# Mutations at an antibody interface with a Pam3 gp18 plug-domain protein

## The starting interface

The target is a cyanophage baseplate Pam3 plug gp18 domain-containing protein from Acetobacteraceae, possibly just one domain of it, and the binder is an antibody Fv. Nothing here has been made or assayed, and all structures and binding effects are computed.

Target sequence: MSLYTIPLSATAPQTVTATLSGQSCTIDLDWRPQYGLFMSVTLNGNTLCSGRLCLNDTPIIRRVGTALPGDLYFHDTQGNADPELSGLGTRWELIFNTEIS

Starting design: VH: EVQLQESGPSLVKPSQTLSLTCSVTGDSITYFLWSWIRKFPGNKLEYMGYIDYKGSTNYHPSLKSRISITRDTSKNQHYLQLSSVTTEDTATYYCANEPLDYWGEGTLVTVSA VL: DIVLTQSPATLSVTPGDSVSLSCRASQSVSNYLHWYQQKSHESPRLLIKYISIRMSGIPSRFSGSGSGTDFTLSINSVETEDFGMYFCQQDVSNPPTFGGGTKLEIK

Folding the sequences together gives this model.
């Protein structure tokens, strides 16, 4: 299986710890009402990305050669809109895909 | 790490256009929202506006008639233009990402005859 | 525009003192209230987000509290590196706005 859904609450700020490909990831989500949803990702204490704007079906980390084999993105289950706070974890699912990098 | 550096002239005459460049290293500008903030003499900070990932802009209403924020993704730069400047536009100008956690060093622009 | 009023305008203290900086909003900003530090000759640095969440690397002597319209930044046992300007900022509505700042200076 190459797609994994990471459970989220419809709240911000939010920090989620997930085991992705056997490694501990910390995912920080910030909501700014004027701008949208932002993500920072830390893998085993090392920052992979910070302050990345979260867009629908758009890989977030987008870096080659990291120790994380895959990338994260949000998917709108009801259309093609970018993530909004009230729908995190339901309408917009956070997906880890091991087949993209 | 993301690093930002403002550049442009430090002295501009009244009625001219102030033009500044923000050069970004460490990440692609297409993955952020980019904003300009200025600090007046007397330490007042003013949010000027931003450009989003689609190239769309949102400006402070008091500046809307004079401000332009643009970008060049191939150079990894974004730009501020402020037209018809007066001495009241003298300030230190910063570029920053949203959510305002990476800031450039700032550049002082003085508007005087 | 949401006006953020900071008081006092200046705090003169000796290192080791504990201080509180006030930020009052003209209307509710919910939890979208953030604090910035700006030392002399430096750019603003995001210190605390969402009222009370310290950014990575910010010492625990900094803490934030408040709700709605009244917010406080507290510094326990001020150190010499803490002198400078402190700004609160809201981004609940457009345009985002900053407070007028509090200057923390050595007595």
């Amino acid at each position: 299986m190459s797609l994994y859904t990471i459970p989220l609450s419809a709240t911000a700020p939010q920090t989620v710890t997930a085991t992705l490909s056997g490694q501990s990831c910390t995912i920080d989500l910030d909501w700014r009402p004027q701008y949208g949803l932002f993500m920072s990702v830390t893998l085993n204490g090392n920052t992979l990305c910070s302050g990345r704007l979260c867009l629908n079906d758009t890989p977030i980390i987008r870096r080659v050669g990291t120790a994380l084999p895959g990338d994260l993105y949000f998917h709108d289950t009801q259309g093609n809109a970018d993530p909004e706070l009230s729908g995190l974890g339901t309408r917009w699912e956070l997906i880890f895909n091991t087949e993209i990098s | 790490e993301v690093q930002l550096q403002e550049s442009g002239p430090s002295l501009v005459k009244p009625s001219q256009t102030l033009s500044l460049t923000c050069s970004v290293t460490g990440d692609s500008i297409t993955y952020f929202l980019w904003s300009w903030i200025r600090k007046f003499p007397g330490n007042k900070l003013e949010y000027m506006g931003y450009i989003d990932y689609k190239g769309s802009t949102n400006y402070h209403p008091s500046l809307k008639s004079r401000i332009s924020i643009t970008r060049d993704t191939s150079k990894n730069q974004h730009y501020l233009q402020l037209s018809s400047v007066t001495t009241e536009d003298t300030a230190t100008y910063y570029c920053a990402n949203e959510p305002l956690d990476y800031w450039g060093e700032g550049t002082l622009v003085t508007v005087s005859a | 525009d949401i006006v953020l009023t900071q008081s006092p305008a200046t705090l003169s203290v000796t290192p080791g003192d504990s201080v509180s900086l006030s930020c009052r909003a003209s209307q509710s900003v919910s939890n979208y209230l953030h604090w910035y530090q700006q030392k002399s000759h430096e750019s603003p640095r995001l210190l605390i987000k969402y009222i009370s969440i310290r950014m990575s690397g910010i010492p625990s002597r900094f803490s934030g509290s408040g709700s709605g319209t009244d917010f406080t930044l507290s510094i326990n046992s001020v150190e010499t590196e803490d002198f400078g300007m402190y700004f609160c900022q809201q981004d609940v509505s457009n345009p985002p706005t900053f407070g007028g700042g509090t200057k923390l200076e050595i007595k």

Binder residues carry the prefix H: (heavy chain) or L: (light chain) and are numbered sequentially along each chain; unprefixed residues belong to the target.

The heavy chain covers a hydrophobic patch formed by Tyr35, Phe38, Leu53 and Leu55, while its CDR-H1 loop reaches Arg52 and Arg62. The light chain lies against Pro13 and the stretch from Asp30 to Gln34, with salt bridges from L:Lys49 to Asp30 and from L:Asp91 to Arg32. Each variant is built on, and compared with, the best design so far, called the parent sequence.

## Loops facing Trp31, Ser50 and Leu53

According to the prediction, the H:Y31K, L:Y32R, L:Y50N variant binds far worse than the parent sequence. It yields no reliable bound structure. The replaced tyrosines lie against Arg62 (H:Tyr31), Trp31 and Pro33 (L:Tyr32), and Pro13 and Asp30 (L:Tyr50), the last also hydrogen-bonding to Arg32 and the Trp31 backbone. Removing these rings together probably strips away too much contact surface.

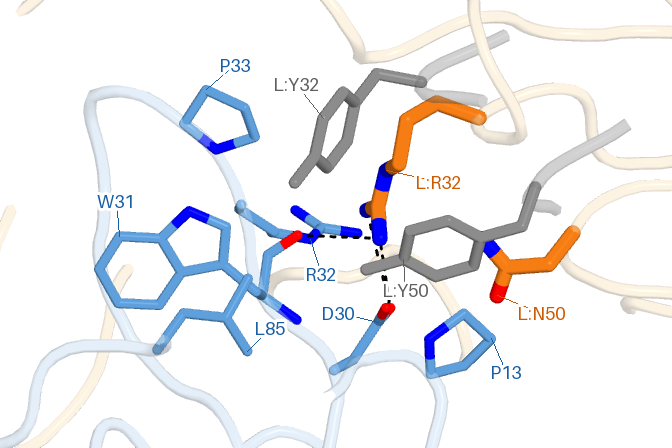
L:Y32R and L:Y50N near Pro13 and Asp30 to Pro33, with old side chains gray, new ones orange and target residues blue. Here and below, any dashes link polar atoms that lie close in one sampled model; some don't hold up in repeat predictions, and the text doesn't count them.

The H:D101Q, L:V92L, L:N94S variant is expected to bind more tightly than the parent sequence. H:Gln101, longer than aspartate and able to donate hydrogen bonds, turns a glancing contact with Ser50 into such a bond, and the larger L:Leu92 reaches Pro33. These gains apparently outweigh the packing and backbone hydrogen bond to Gln34 lost with L:Asn94. All three mutations carry forward.

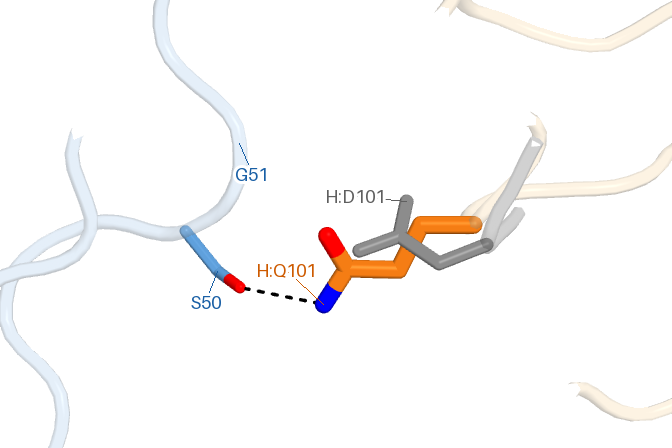
H:D101Q beside Ser50 and Gly51.

With H:Y53W and H:Y102L in place, the modelled binder plausibly holds the target better. H:Trp53 gives up the tyrosine's hydrogen bond to Asp82 but stays on Leu53 and Leu55, where its broader ring may bury more hydrophobic surface. H:Leu102 lets go of Ser50 and L:Tyr50 loses its bond to Arg32, while H:Pro99 picks up Gly51. Both mutations join the parent sequence.

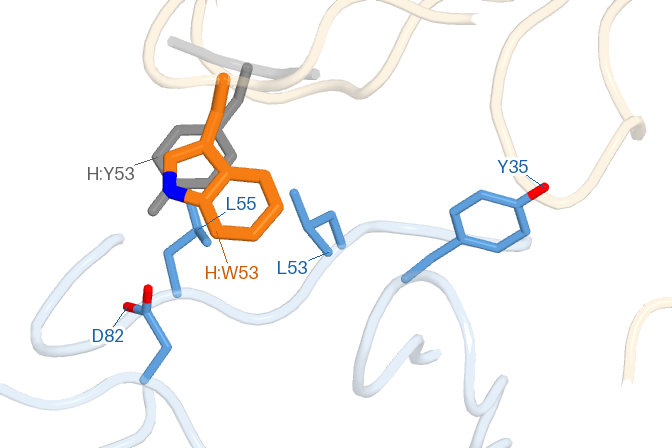
H:Y53W with Tyr35, Leu53, Leu55 and Asp82.

## The Tyr35 patch and the CDR-L2 region

The prediction has the H:E98I, L:K49Y variant binding worse than the parent sequence. H:Ile98 rests on Tyr35 and Phe38 as the glutamate does, but the neutral framework residue L:Tyr49 cannot maintain the salt bridge to Asp30, a likely cost. CDR-H1 contacts also rearrange, and H:Asp27 loses a salt bridge to Arg62. The variant is dropped.

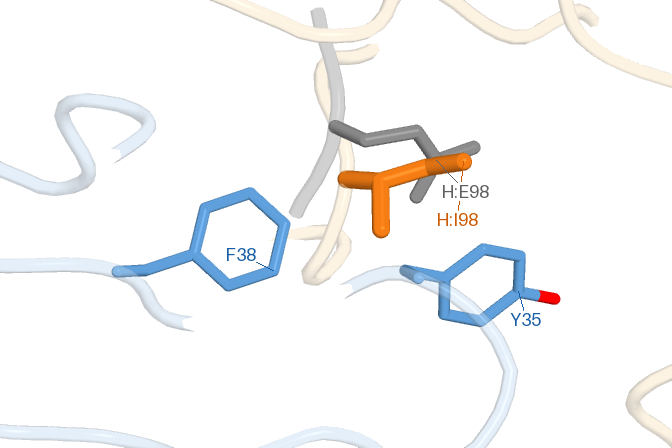
H:E98I beside Tyr35 and Phe38.

The L:M55F, L:S56W, L:S94G variant is expected to bind about as well as the parent sequence. Where serine only grazes Thr47, L:Trp56 hydrogen-bonds to Asp28 and spreads across it, Ser40, Val41, Thr42 and Thr47. L:Gly94 makes a backbone hydrogen bond to Gln34, and position L:55 remains marginal at Ser50. The added contacts bring no predicted gain, so the parent sequence stands.

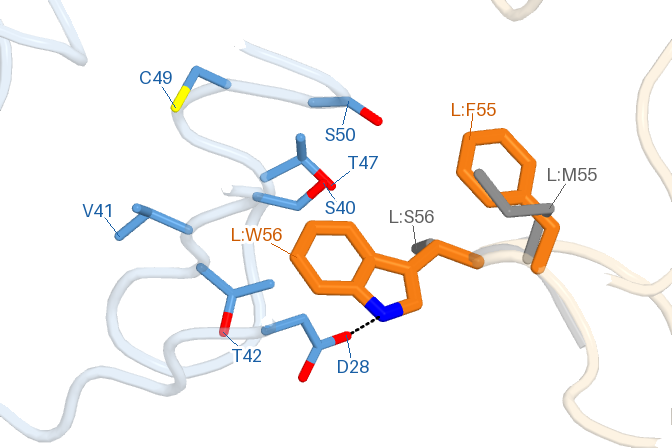
L:S56W and L:M55F near Asp28, Ser40 to Thr42, Thr47 and Ser50.

With H:T30M and H:Y50P, predicted binding is weaker. H:Met30 loses the threonine's already faint contact with Leu55. The likelier cost is in CDR-H2, where proline cannot replace the packing of H:Tyr50 against Tyr35 and may strain the backbone, although L:Pro96 now meets that ring. Neither mutation is kept.

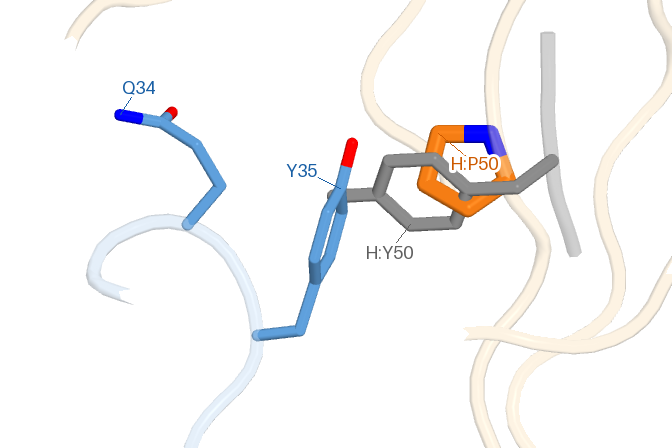
H:Y50P beside Gln34 and Tyr35.

## Contacts with Arg32 and the hydrophobic surface

According to the prediction, the H:Y31R, L:D91Y, L:L92F variant binds far worse than the parent sequence, and no dependable complex emerges. The mutations remove the salt bridge from L:Asp91 to Arg32 and put a positive charge where H:Tyr31 lies on Thr58 and Arg62; either could be damaging. L:Leu92 only brushes Pro33 and Gln34 in this parent.

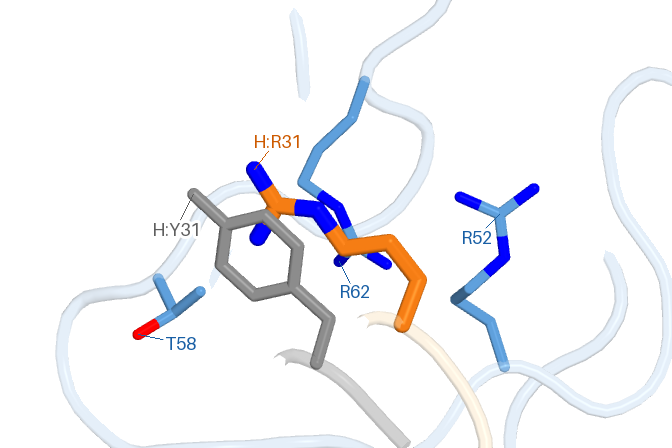
H:Y31R with Arg52, Thr58 and Arg62.

The H:W53F, L:S93N, L:S94E variant is expected to bind much less tightly than the parent sequence. H:Phe53 still covers Leu53 and Leu55, L:Asn93 stays at the fringe of Gln34, and L:Glu94 settles against that glutamine. The smaller ring at H:53 may matter, but the contacts do not explain so large a drop.

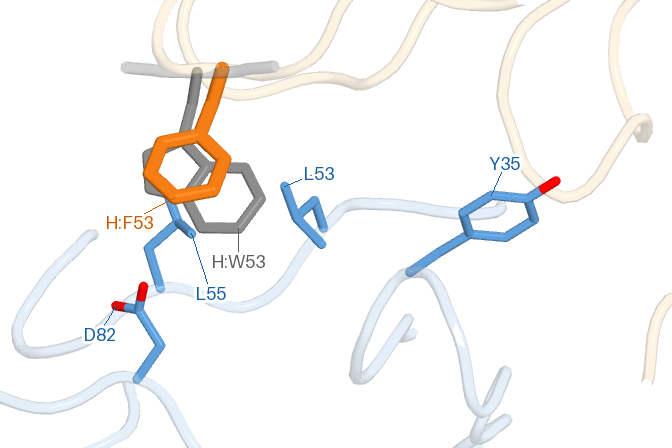
H:W53F with Tyr35, Leu53, Leu55 and Asp82.

With H:E98W, L:Y32S and L:K49R, the modelled binder holds the target far more weakly. H:Trp98 stays on Tyr35 and Phe38, and L:Arg49 forms salt bridges to Asp28 as well as Asp30. L:Ser32, however, is too small to reach Trp31 and Pro33 as the tyrosine does. That loss, or crowding by the tryptophan, may be responsible.

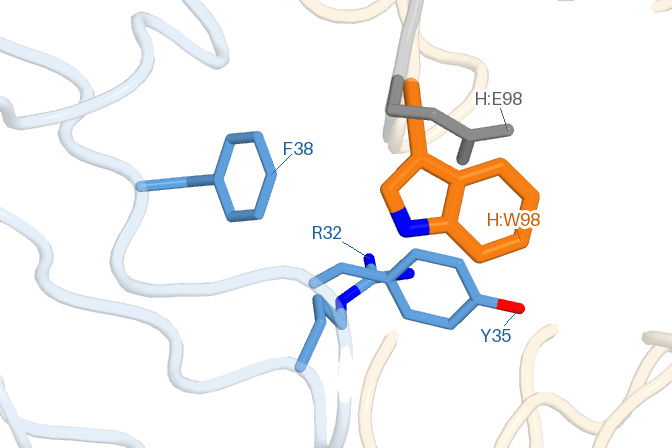
H:E98W with Arg32, Tyr35 and Phe38.

The prediction places the H:L33Y, H:W53D, H:Q101L variant far below the parent sequence. H:Tyr33 keeps the leucine's contacts with Tyr35 and Leu53. H:Asp53 loses Leu55 and sets a charge against Leu53, which offers it no polar partner, while H:Leu101 touches Ser50 but cannot hydrogen-bond to it. Both exchanges look like chemical mismatches.

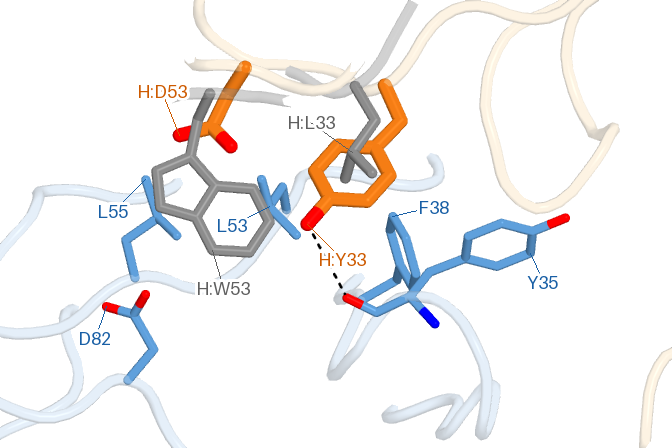
H:L33Y and H:W53D with Tyr35, Phe38, Leu53, Leu55 and Asp82.

The H:F32Y, L:Y50S, L:D91Y variant is expected to bind far less tightly than the parent sequence. H:Tyr32 adds a hydrogen bond to Arg52 and packing on Gly51. The light-chain losses probably dominate: L:Ser50 keeps Pro13 but loses Asp30 and the bond to the Trp31 backbone, and L:Tyr91 lies against Arg32 without balancing its charge.

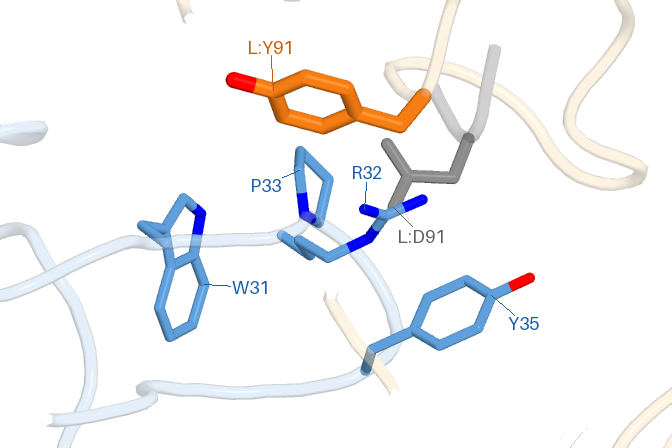
L:D91Y with Trp31, Arg32, Pro33 and Tyr35.

## The heavy-chain loops, Leu55 and Arg62

With H:W53D, H:E98M and H:Q101N, binding is predicted to weaken. Each new residue keeps its predecessor's partners: H:Asp53 meets Leu53 and Leu55, H:Met98 meets Tyr35 and Phe38, and H:Asn101 hydrogen-bonds to Ser50. The probable cost is again a small, charged side chain on the leucines, though it is not tested alone.

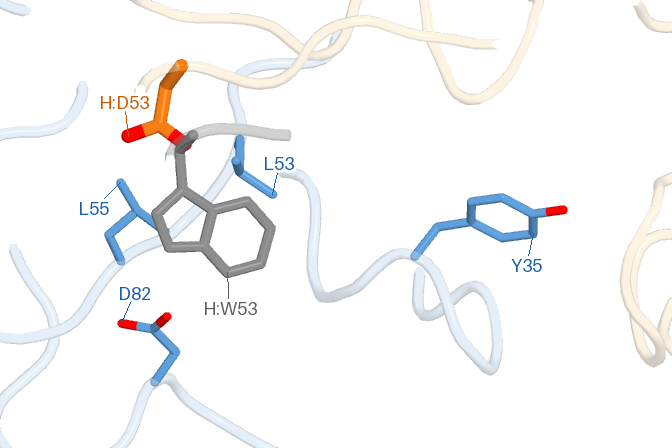
H:W53D with Tyr35, Leu53, Leu55 and Asp82.

According to the prediction, the H:D27E, H:P99I, L:Y50D variant binds far worse than the parent sequence. No credible binding mode is found. In the parent, H:Asp27 pairs with Arg52 and Arg62, and H:Pro99 sits against Arg32, Phe38 and Gly51. Losing the proline may reshape CDR-H3, while L:Asp50 would replace a ring with a negative charge beside Asp30.

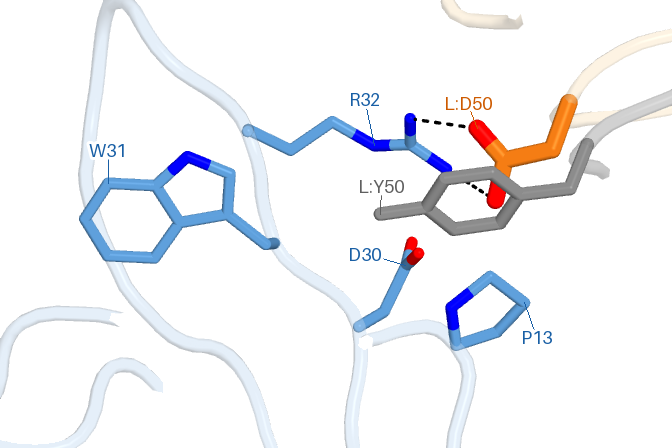
L:Y50D with Pro13, Asp30, Trp31 and Arg32.

The H:T30I, H:Y31T variant is expected to bind much more weakly than the parent sequence. H:Ile30 has no lasting contact, where threonine only skims Leu55. H:Thr31 still touches Arg62 but loses Thr58. Because position H:30 contributes little contact, the result suggests that the tyrosine's reach matters.

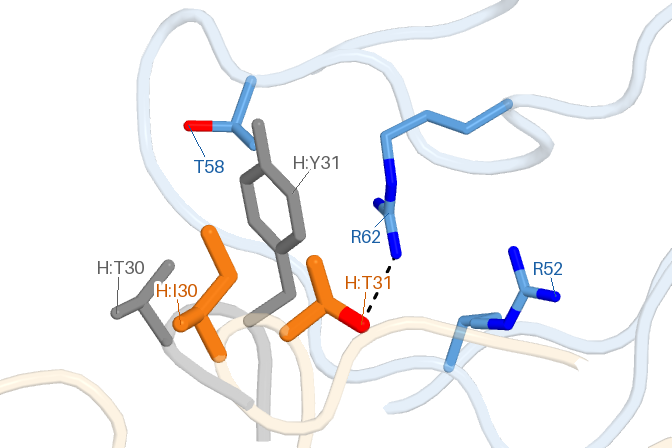
H:Y31T and H:T30I near Arg52, Thr58 and Arg62.

With H:Y31R, H:N97V and L:S56N, the modelled binder plausibly holds the target worse. H:Arg31 spans Thr58 and Arg62 like the tyrosine but brings its positive charge close to that of Arg62. H:Val97 loses a faint contact with Gly51, and L:Asn56 gains a hydrogen bond to Thr47. Repulsion may contribute, and the parent sequence remains unchanged.

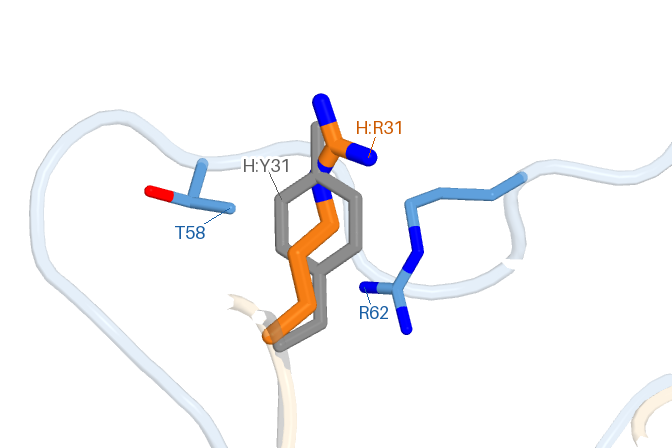
H:Y31R beside Thr58 and Arg62.

## Packing around Tyr35 and Phe38

The prediction has the H:L33I, H:E98M, L:P96I variant binding better than the parent sequence. H:Ile33 stays on Tyr35 and Leu53, H:Met98 replaces a carboxylate with a flexible, nonpolar chain against Tyr35 and Phe38, and L:Ile96 packs against Tyr35 where proline hardly reaches. H:Tyr47 loses its hydrogen bond to Tyr35, while L:Tyr50 regains its bond to Arg32. A more hydrophobic enclosure of Tyr35 may explain the gain. All three mutations carry forward.

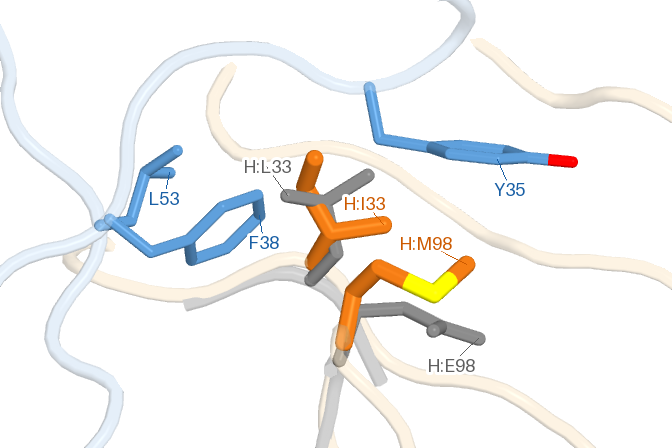
H:E98M and H:L33I with Tyr35, Phe38 and Leu53.

The H:Y31F, H:M98D, L:L92N variant is expected to bind far less tightly than this new parent sequence. H:Phe31 keeps Arg62 but loses Thr58. H:Asp98 hydrogen-bonds to Tyr35 but leaves Phe38 and returns a charge to the aromatic patch. L:Asn92 preserves the leucine's backbone hydrogen bond to Gln34, so the heavy-chain mutations are the likelier causes.

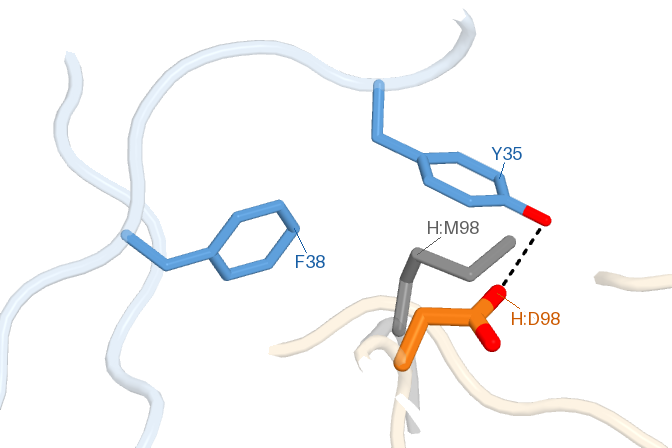
H:M98D beside Tyr35 and Phe38.

## The complete interface

The best design carries H:L33I, H:Y53W, H:E98M, H:D101Q, H:Y102L, L:V92L, L:N94S and L:P96I. It is predicted to bind far better than the starting design, with a confidently modelled interface.

Final design: VH: EVQLQESGPSLVKPSQTLSLTCSVTGDSITYFIWSWIRKFPGNKLEYMGYIDWKGSTNYHPSLKSRISITRDTSKNQHYLQLSSVTTEDTATYYCANMPLQLWGEGTLVTVSA VL: DIVLTQSPATLSVTPGDSVSLSCRASQSVSNYLHWYQQKSHESPRLLIKYISIRMSGIPSRFSGSGSGTDFTLSINSVETEDFGMYFCQQDLSSPITFGGGTKLEIK

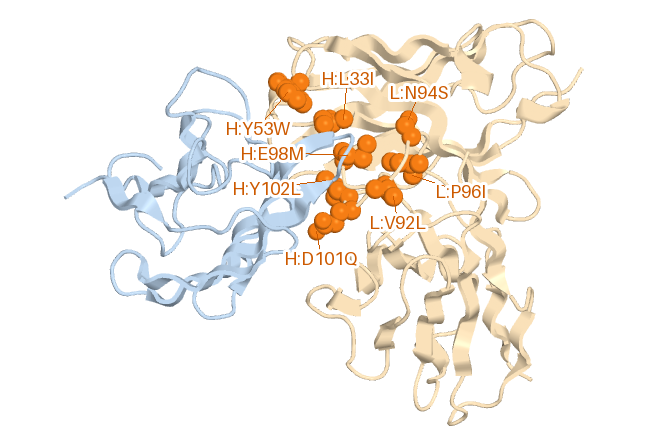
The final complex, with the target pale blue, the binder pale orange and side chains that differ from the start as orange spheres.

Because every variant combines mutations, preferences at single positions are inferences. The predictions favor hydrophobic cover for Tyr35, Phe38, Leu53 and Leu55, supplied by H:Ile33, H:Tyr50, H:Trp53, H:Met98, H:Pro99 and L:Ile96. Around that core they favor complementary polar groups: H:Asp27 for Arg52 and Arg62, L:Asp91 for Arg32, L:Lys49 for Asp30, and H:Gln101 for Ser50. Tyrosine is preferred at H:31, spanning Thr58 and Arg62, at L:32, on Pro33, and at L:50, on Pro13, Asp30 and the Trp31 backbone; every variant replacing one of them is predicted to bind worse.

The predictions disfavor aspartate on the hydrophobic patch, a smaller side chain at H:53, positive charge beside Arg62, negative charge beside Asp30, and loss of the salt bridge to Arg32. Extra peripheral contact, such as that from L:56, brings no predicted benefit in the combinations tried.